# A nanobody against a PemK/MazF family toxin

The target is a type II toxin-antitoxin system PemK/MazF family toxin from Bacillales.

Target sequence: MAKQDTYENGEVFYAFMRYKDHENGVGKDRPVVALKDPETETWQALKITSQIDKKLNHKYGYLMEDWEESGLTSPSIIKCNIEDIEEINPSHIRKKIGELTHRDLTGLLVKLIKVRQVEYQREQRKIQDFEV

Starting nanobody, numbered sequentially along the chain: EVQLVESGGGLVQAGGSLRLSCAASGSISIFLMMRWYRQAPGKQRELVASISIFGTINYVDSVKGRFTISRDNAENTLYLQMNSLKPEDTAVYYCWDLEFGKGNNSYWGQGTQVTVSS

Structure prediction before any mutation:
Amino acid sequence: MAKQDTYENGEVFYAFMRYKDHENGVGKDRPVVALKDPETETWQALKITSQIDKKLNHKYGYLMEDWEESGLTSPSIIKCNIEDIEEINPSHIRKKIGELTHRDLTGLLVKLIKVRQVEYQREQRKIQDFEV
Amino acid sequence: EVQLVESGGGLVQAGGSLRLSCAASGSISIFLMMRWYRQAPGKQRELVASISIFGTINYVDSVKGRFTISRDNAENTLYLQMNSLKPEDTAVYYCWDLEFGKGNNSYWGQGTQVTVSS
Repeated sequence: MAKQDTYENGEVFYAFMRYKDHENGVGKDRPVVALKDPETETWQALKITSQIDKKLNHKYGYLMEDWEESGLTSPSIIKCNIEDIEEINPSHIRKKIGELTHRDLTGLLVKLIKVRQVEYQREQRKIQDFEV
Repeated sequence: EVQLVESGGGLVQAGGSLRLSCAASGSISIFLMMRWYRQAPGKQRELVASISIFGTINYVDSVKGRFTISRDNAENTLYLQMNSLKPEDTAVYYCWDLEFGKGNNSYWGQGTQVTVSS
């Protein structure tokens, strides 16, 4: 039984995360942020990346202000794109490494809303193009 | 501290449409989840639609395909587009928001009447 079946918003863990659209079992251990989806009452893991030079990571992610205070070793982005978010699997949690500061948790939530709108608009364009 | 104000209700004939809005007044808040509820006289208040910060949307079966919930991040406003209205949709519609913060801070609007005549 994992001790990590209770969480708080903004907790940062080192955890195994699968690569999106890869073959079974392919992934790596990486830092993640836990956030609760209150609609489903499930805990979600958002991947953290140090690839802050990637333009798409800025478009679809939140650049942390206080990454060091949260237990990370380098400037980092929390990825907010829905395809990379997945429900926490307690057996994949390796250790807690910290928690977001209040300003980073607040900023993350704001960015998550914005990214959902960007993704929604992108999906609407695909539907529109398909109907032509 | 947060006041929710619904608008857009009214009287409409069956088959018609209405768009409800819910605006948060006061300081800007982050809402983890936003919902529409409705209550007909003598009945329990029931969930109509919800949208979470993750974009997870849920509808009660009786409105699926007819109602659409959405939020406008720029104006911090929740919408409910109601199409193909039926008399059984007659109710007071309430918005409900779950504010981010310590504890479970939730807020109700005052309600807006929707009346659908046959």

Every structure here is modeled, so each effect on binding is a prediction rather than a measurement.

## 1. Phe54 to His

Replacing the nanobody's Phe54 with His is predicted to hurt binding badly. In the parent sequence, this CDR2 ring lies against the target's Leu35, Lys36, Asp37, Gln44, Ile85 and Leu112, bridging strand, loop and helix. With His, the model cannot place the nanobody reliably. His is smaller and more polar than Phe, and probably suits this partly hydrophobic site poorly. Phe54 stays.

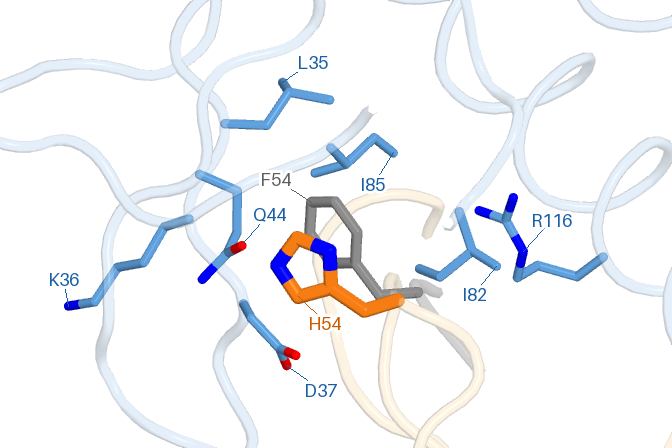
Phe54 to His, overlaid on the parent's pose, with the old side chain gray, the new one orange and target residues, including Leu35, Asp37, Gln44 and Ile85, blue. The close-ups each come from a single predicted structure, whose polar contacts are dashed; the text follows the consensus of the predictions, so the two can differ.

## 2. Arg35 to Leu

The model suggests that Arg35 to Leu greatly hinders recognition of the target. The nanobody's Arg35, in CDR1, only grazes the target's Glu39, yet the mutant has no dependable binding pose. So faint a contact hardly explains the loss. Arg may offer useful positive charge near the acidic Glu39, or support the nanobody's own structure, and it is retained.

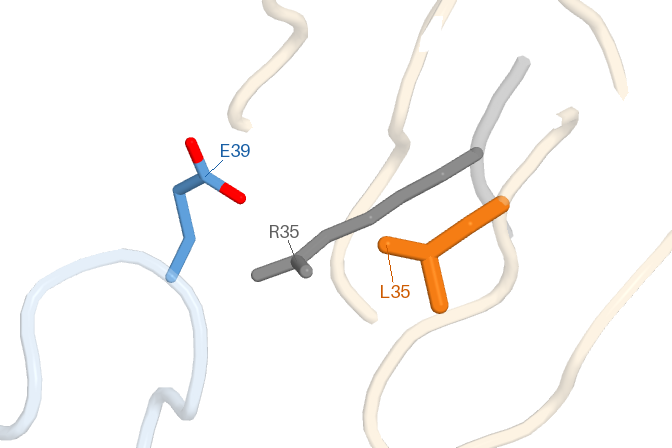
Arg35 to Leu, shown with the target's Glu39.

## 3. Asn105 to Lys

According to the prediction, the Asn105 to Lys mutant binds better than the parent sequence. Neither side chain at this CDR3 position makes lasting contact with the target, so the contacts do not account for the gain. An indirect effect on the loop is possible. Lys105 becomes part of the parent sequence.

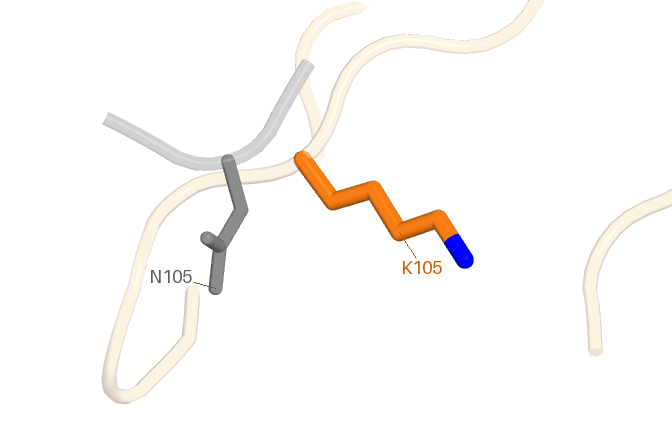
Asn105 to Lys, with no target residue near enough to draw.

## 4. Ser50 to Ala

Changing Ser50 to Ala weakens predicted binding. The hydroxyl of this CDR2 serine donates a hydrogen bond to the target's Glu39. Ala lacks the hydroxyl and merely brushes Glu39. The nanobody's Phe54 picks up contact with the target's Lys36, but that apparently cannot make up for depriving a carboxylate of a partner. Ser50 remains.

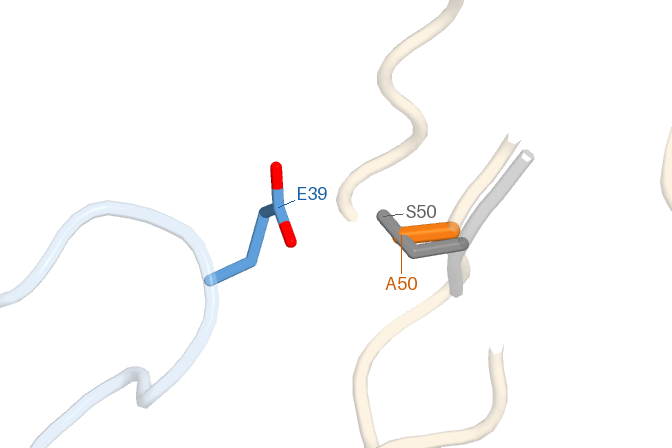
Ser50 to Ala, shown with the target's Glu39.

## 5. Thr56 to Asn

For the Thr56 to Asn mutant, the computed result is a loss of binding relative to the parent sequence. Thr56, in CDR2, hydrogen bonds to the target's Asp37 while resting against Glu39. Asn preserves the hydrogen bond but gives up the packing. This suggests that the branched shape of Thr matters alongside its polar group, and Thr56 is kept.

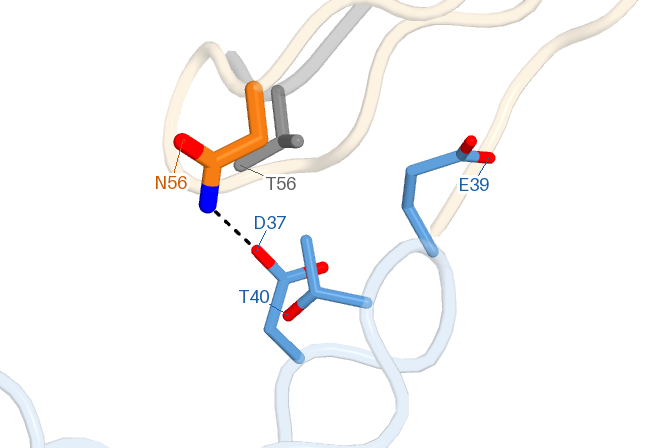
Thr56 to Asn, shown with the target's Asp37, Glu39 and Thr40.

## 6. Ser52 to Asn

The predicted outcome for Ser52 to Asn, compared with the parent sequence, is a large loss of binding. Ser52 is another CDR2 hydroxyl that hydrogen bonds to the target's Asp37. Asn can donate hydrogen bonds too, but the model finds no convincing pose for this mutant. The longer amide probably cannot fit where the small hydroxyl does. The replacement is dropped.

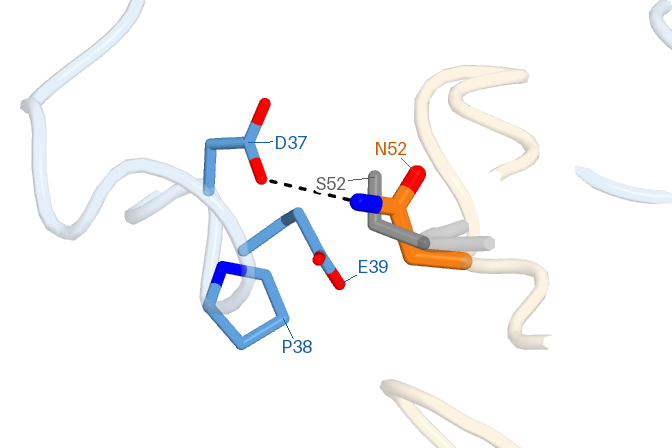
Ser52 to Asn, shown with the target's Asp37, Pro38 and Glu39.

## 7. Ser50 to Asp

When Ser50 to Asp is evaluated, modeled binding suffers severely. The parent's hydrogen bond to the target's Glu39 gives way to a complex whose arrangement is uncertain. Ala at this position only removes the donor, whereas Asp would also put negative charge beside Glu39. Repulsion plausibly explains the heavier penalty, and Ser50 again stays.

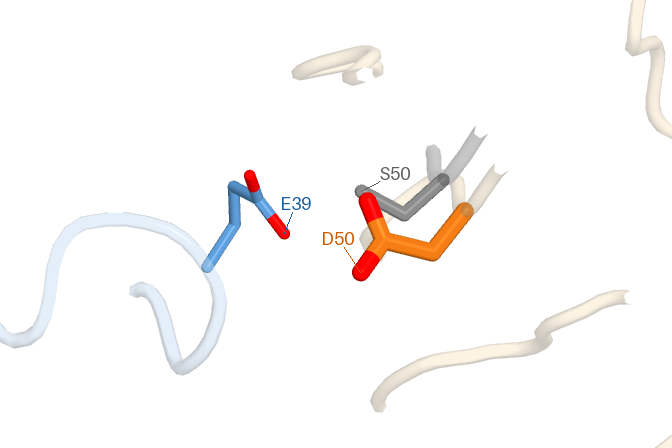
Ser50 to Asp, shown with the target's Glu39.

## 8. Phe100 to Asp

The model suggests that Phe100 to Asp strongly impairs recognition of the target. Phe100 reaches from CDR3 to Leu105 and Leu109 on a target helix. Asp still touches Leu109 but no longer meets Leu105. A short, charged side chain covers less of this greasy surface and is costly to strip of water, which likely explains the result. Phe100 is retained.

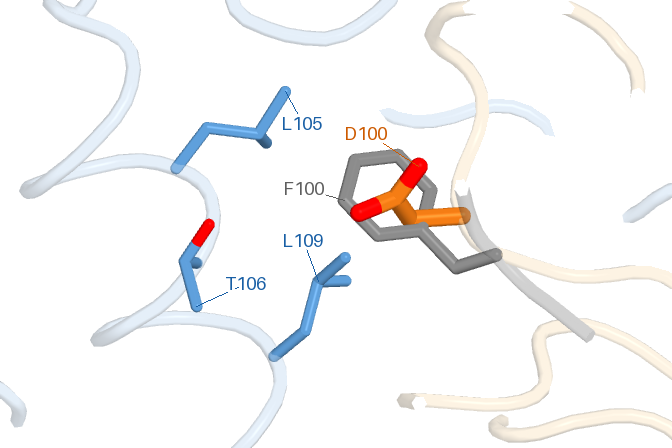
Phe100 to Asp, shown with the target's Leu105, Thr106 and Leu109.

## 9. Ser52 to Thr

The Ser52 to Thr mutant is predicted to bind worse than the parent sequence. Thr keeps a hydroxyl, yet it loses the hydrogen bond to the target's Asp37 and leans on Pro38 and Glu39 instead. Elsewhere, the nanobody's Arg35 forms a salt bridge with Glu39, and Phe54 meets the target's Lys36.

These additions do not rescue the mutant. The extra methyl group may push the hydroxyl out of position, which would agree with the Asn result in pointing to a tight site. Ser52 remains.

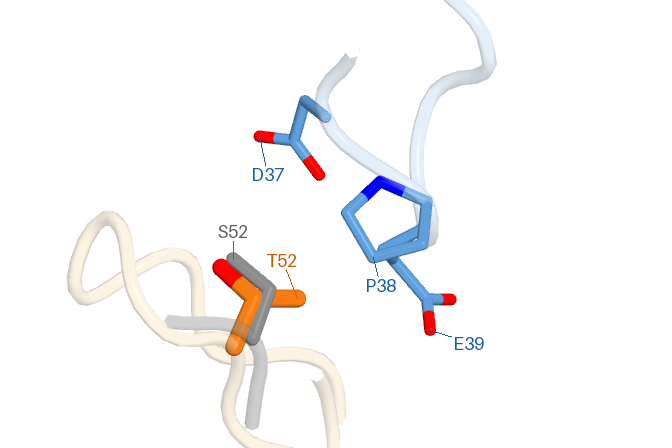
Ser52 to Thr, shown with the target's Asp37, Pro38 and Glu39.

## 10. Met33 to Leu

Changing Met33 to Leu strengthens predicted binding. Both side chains at this CDR1 position sit against Pro38 and Glu39 in a target loop, so the gain does not come from a new partner. Leu is similarly hydrophobic but less flexible, and may fit the same spot more snugly. Leu33 joins Lys105 in the parent sequence.

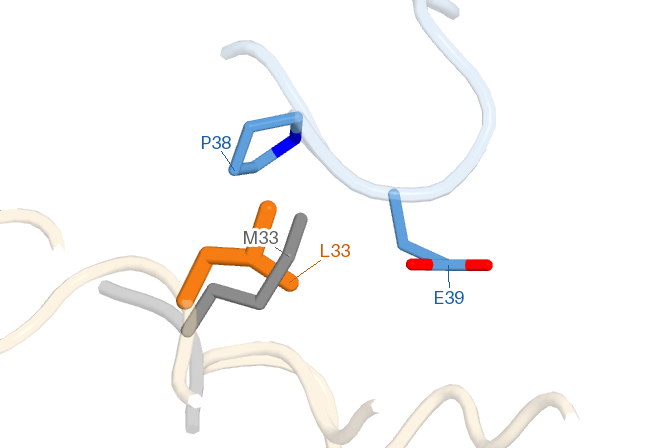
Met33 to Leu, shown with the target's Pro38 and Glu39.

## 11. Ile53 to Trp

For the Ile53 to Trp mutant, the modeled result is weaker binding than the parent sequence. Ile53, in CDR2, nestles against Leu109, Leu112 and Ile113 of the target helix. Trp keeps Leu109 and Ile113 but loses Leu112, spreads to the target's Asn9, Leu35 and Pro38, and hydrogen bonds to the backbone of Lys36. The nanobody's Ile30 also gains contact with the target's Thr106.

A wider footprint need not be a better one. The bulky ring probably fits the helix less well than the compact Ile, which is kept.

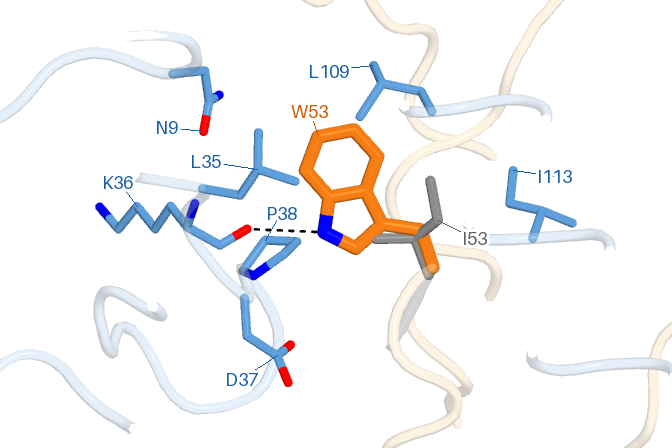
Ile53 to Trp, shown with target residues including Leu35, Lys36, Pro38, Leu109 and Ile113.

## 12. Ile28 to Val

Against the parent sequence, the predicted binding outcome for Ile28 to Val is a wash. Neither residue at this CDR1 position engages the target consistently, so trimming one carbon plausibly changes little. The parent sequence keeps Ile28.

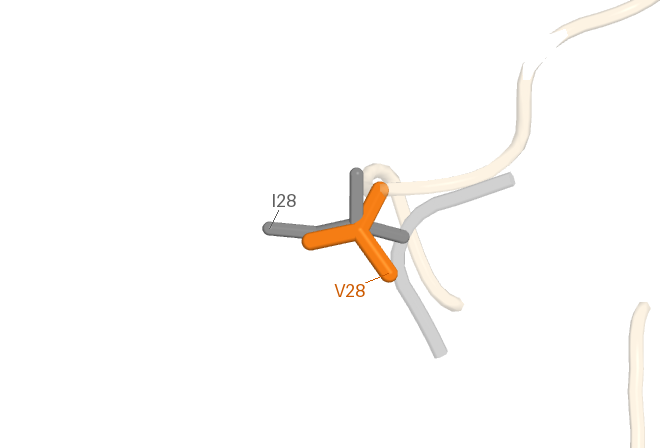
Ile28 to Val, with no target residue near enough to draw.

## 13. Leu33 to Ile

Evaluated in the model, Leu33 to Ile hurts binding sharply. Ile still meets the target's Pro38 and Glu39, but the nanobody's Ser52 loses its hydrogen bond to Asp37. New contacts appear from the nanobody's Ile30, Phe54 and Arg71 to the target's Thr106, Lys36 and Ile113, respectively.

Leu and Ile have the same atoms, but Ile branches closer to the backbone. That shape may shift the interface enough to disturb Ser52, a bond whose loss also accompanies the decline in the Thr52 mutant. Leu33 stays.

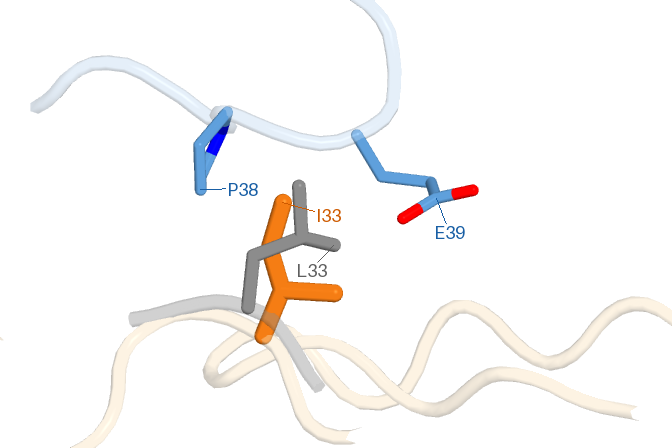
Leu33 to Ile, shown with the target's Pro38 and Glu39.

## 14. Phe54 to Gln

The model suggests that Phe54 to Gln severely hinders recognition of the target. In the current parent, Phe54 contacts the target's Leu35, Asp37, Gln44, Ile85 and Leu112, while Gln retains only a glancing touch on Asp37. The damage spreads: the nanobody's Leu33 leaves Glu39, Ser52 loses its bond to Asp37, and Ile53 parts from Leu112.

Together with the His result, this suggests that a nonpolar ring here anchors the surrounding interface. Phe54 is retained.

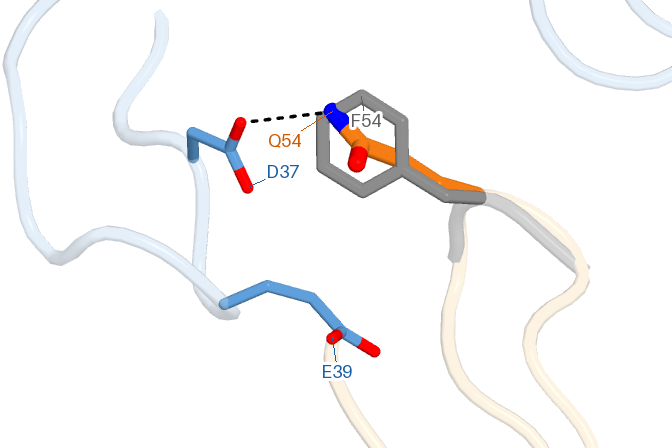
Phe54 to Gln, with the parent overlaid on the mutant's pose, shown with the target's Asp37 and Glu39.

## 15. Leu33 to Tyr

According to the prediction, the Leu33 to Tyr mutant binds far worse than the parent sequence. Leu fits against the target's Pro38 and Glu39, whereas Tyr yields no trustworthy pose. The ring is probably too large for a site that takes Met or Leu but is sensitive even to the branching of Ile. Leu33 remains.

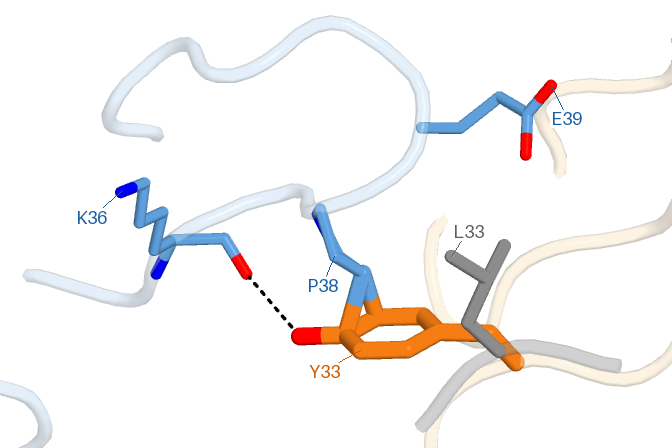
Leu33 to Tyr, shown with the target's Lys36, Pro38 and Glu39.

## 16. Arg35 to Ile

Changing the nanobody's Arg35 to Ile greatly weakens predicted binding. The light touch of Arg on the target's Glu39 disappears, and Ile finds no stable partner on the target. As with Leu, the penalty exceeds what the contacts explain. Both replacements remove a long, positive side chain near an acidic loop, which may be the common cause. Arg35 is kept.

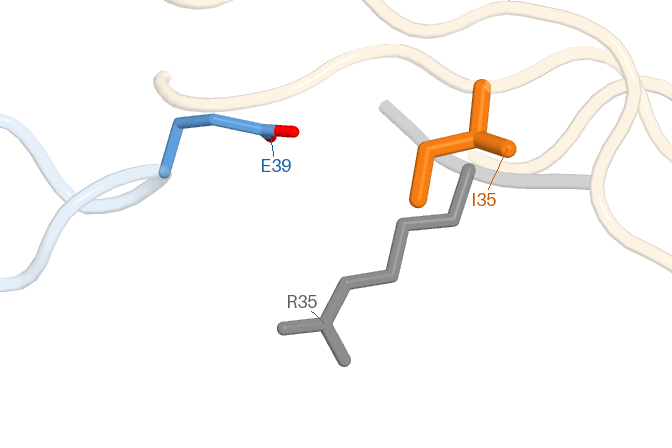
Arg35 to Ile, shown with the target's Glu39.

## 17. Ser52 to Asp

For the Ser52 to Asp mutant, the computed result is a steep loss of binding relative to the parent sequence. Ser donates a hydrogen bond to the target's Asp37, but with Asp the model cannot settle on a pose. Like Asn and Thr, Asp is larger than Ser, and its charge would probably also repel Asp37 and Glu39. Ser52 stays.

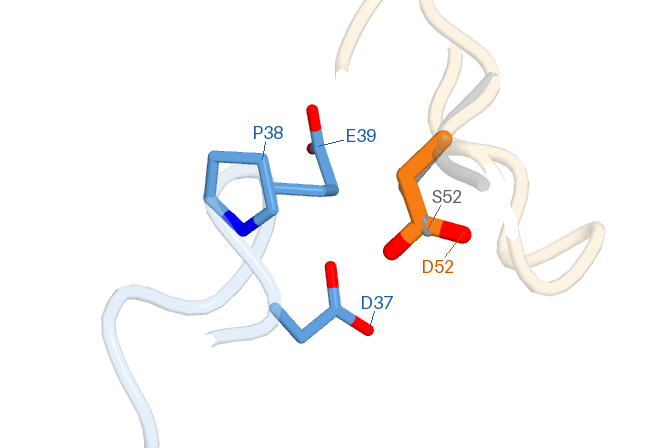
Ser52 to Asp, overlaid on the parent's pose, shown with the target's Asp37, Pro38 and Glu39.

## 18. Lys102 to Glu

With the parent sequence as the comparison, the predicted outcome for Lys102 to Glu is a gain in binding. This CDR3 position has no persistent target contact before or after, leaving the gain unexplained by the interface. The earlier gain at position 105 adds positive charge, while this one adds negative charge, so no simple rule about net charge follows. Glu102 is carried forward.

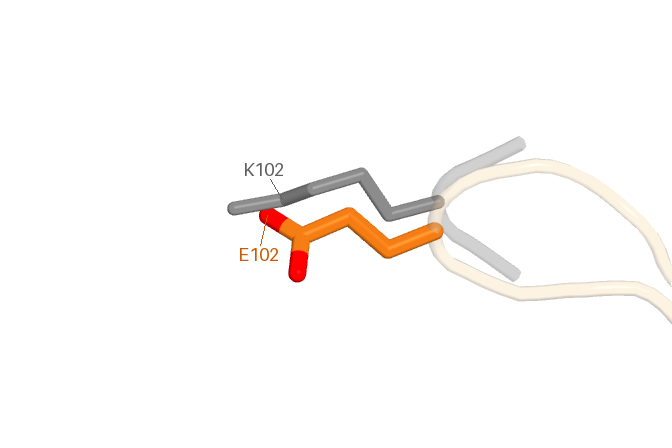
Lys102 to Glu, with no target residue near enough to draw.

## The resulting design and what the target wants

The best design combines Met33 to Leu, Lys102 to Glu and Asn105 to Lys. It is predicted to bind far better than the starting nanobody, and its interface is modeled with confidence.

Final sequence: EVQLVESGGGLVQAGGSLRLSCAASGSISIFLLMRWYRQAPGKQRELVASISIFGTINYVDSVKGRFTISRDNAENTLYLQMNSLKPEDTAVYYCWDLEFGEGNKSYWGQGTQVTVSS

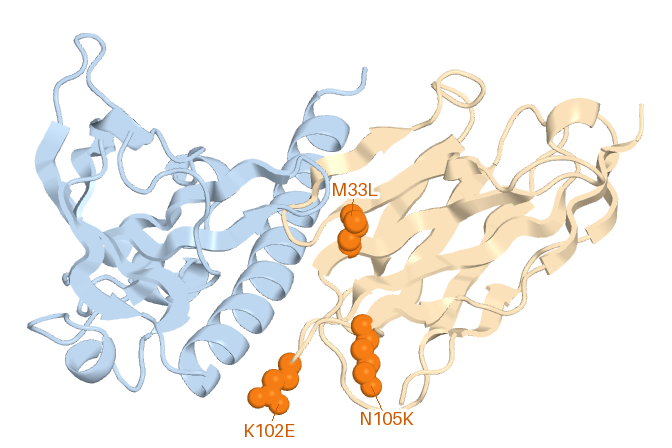
The whole final complex, with the target pale blue, the nanobody pale orange and the side chains that differ from the start as orange spheres.

The predictions favor nonpolar side chains against the target's helix and neighboring strands. The nanobody's Phe54 appears to be an anchor, finally contacting the target's Leu35, Asp37, Gln44, Leu46, Ile85 and Leu112. Compact Ile53 covers the target's Leu109, Leu112 and Ile113, and Phe100 covers Leu105 and Leu109. The nanobody's Ile30 and Leu32 also lie on the helix, and its framework Asn73 hydrogen bonds to the backbone of Ile113, though none of these is tested by replacement.

At the target's acidic stretch from Asp37 to Glu39, the predictions favor small hydroxyl donors: the nanobody's Ser50 for Glu39, and Ser52 and Thr56 for Asp37. Beside them, Leu is the preferred residue tried at position 33, and Arg35 is worth keeping despite its faint contact. Lys105 and Glu102 in CDR3 are favored for reasons the contacts do not reveal.

The models argue against polar replacements for Phe54 or Phe100, negative charge at positions 50 and 52, anything larger than Ser at 52, Trp at 53, Ile or Tyr at 33, and aliphatic residues at 35. On this target, they favor precise fit and intact hydrogen bonds over extra contacts.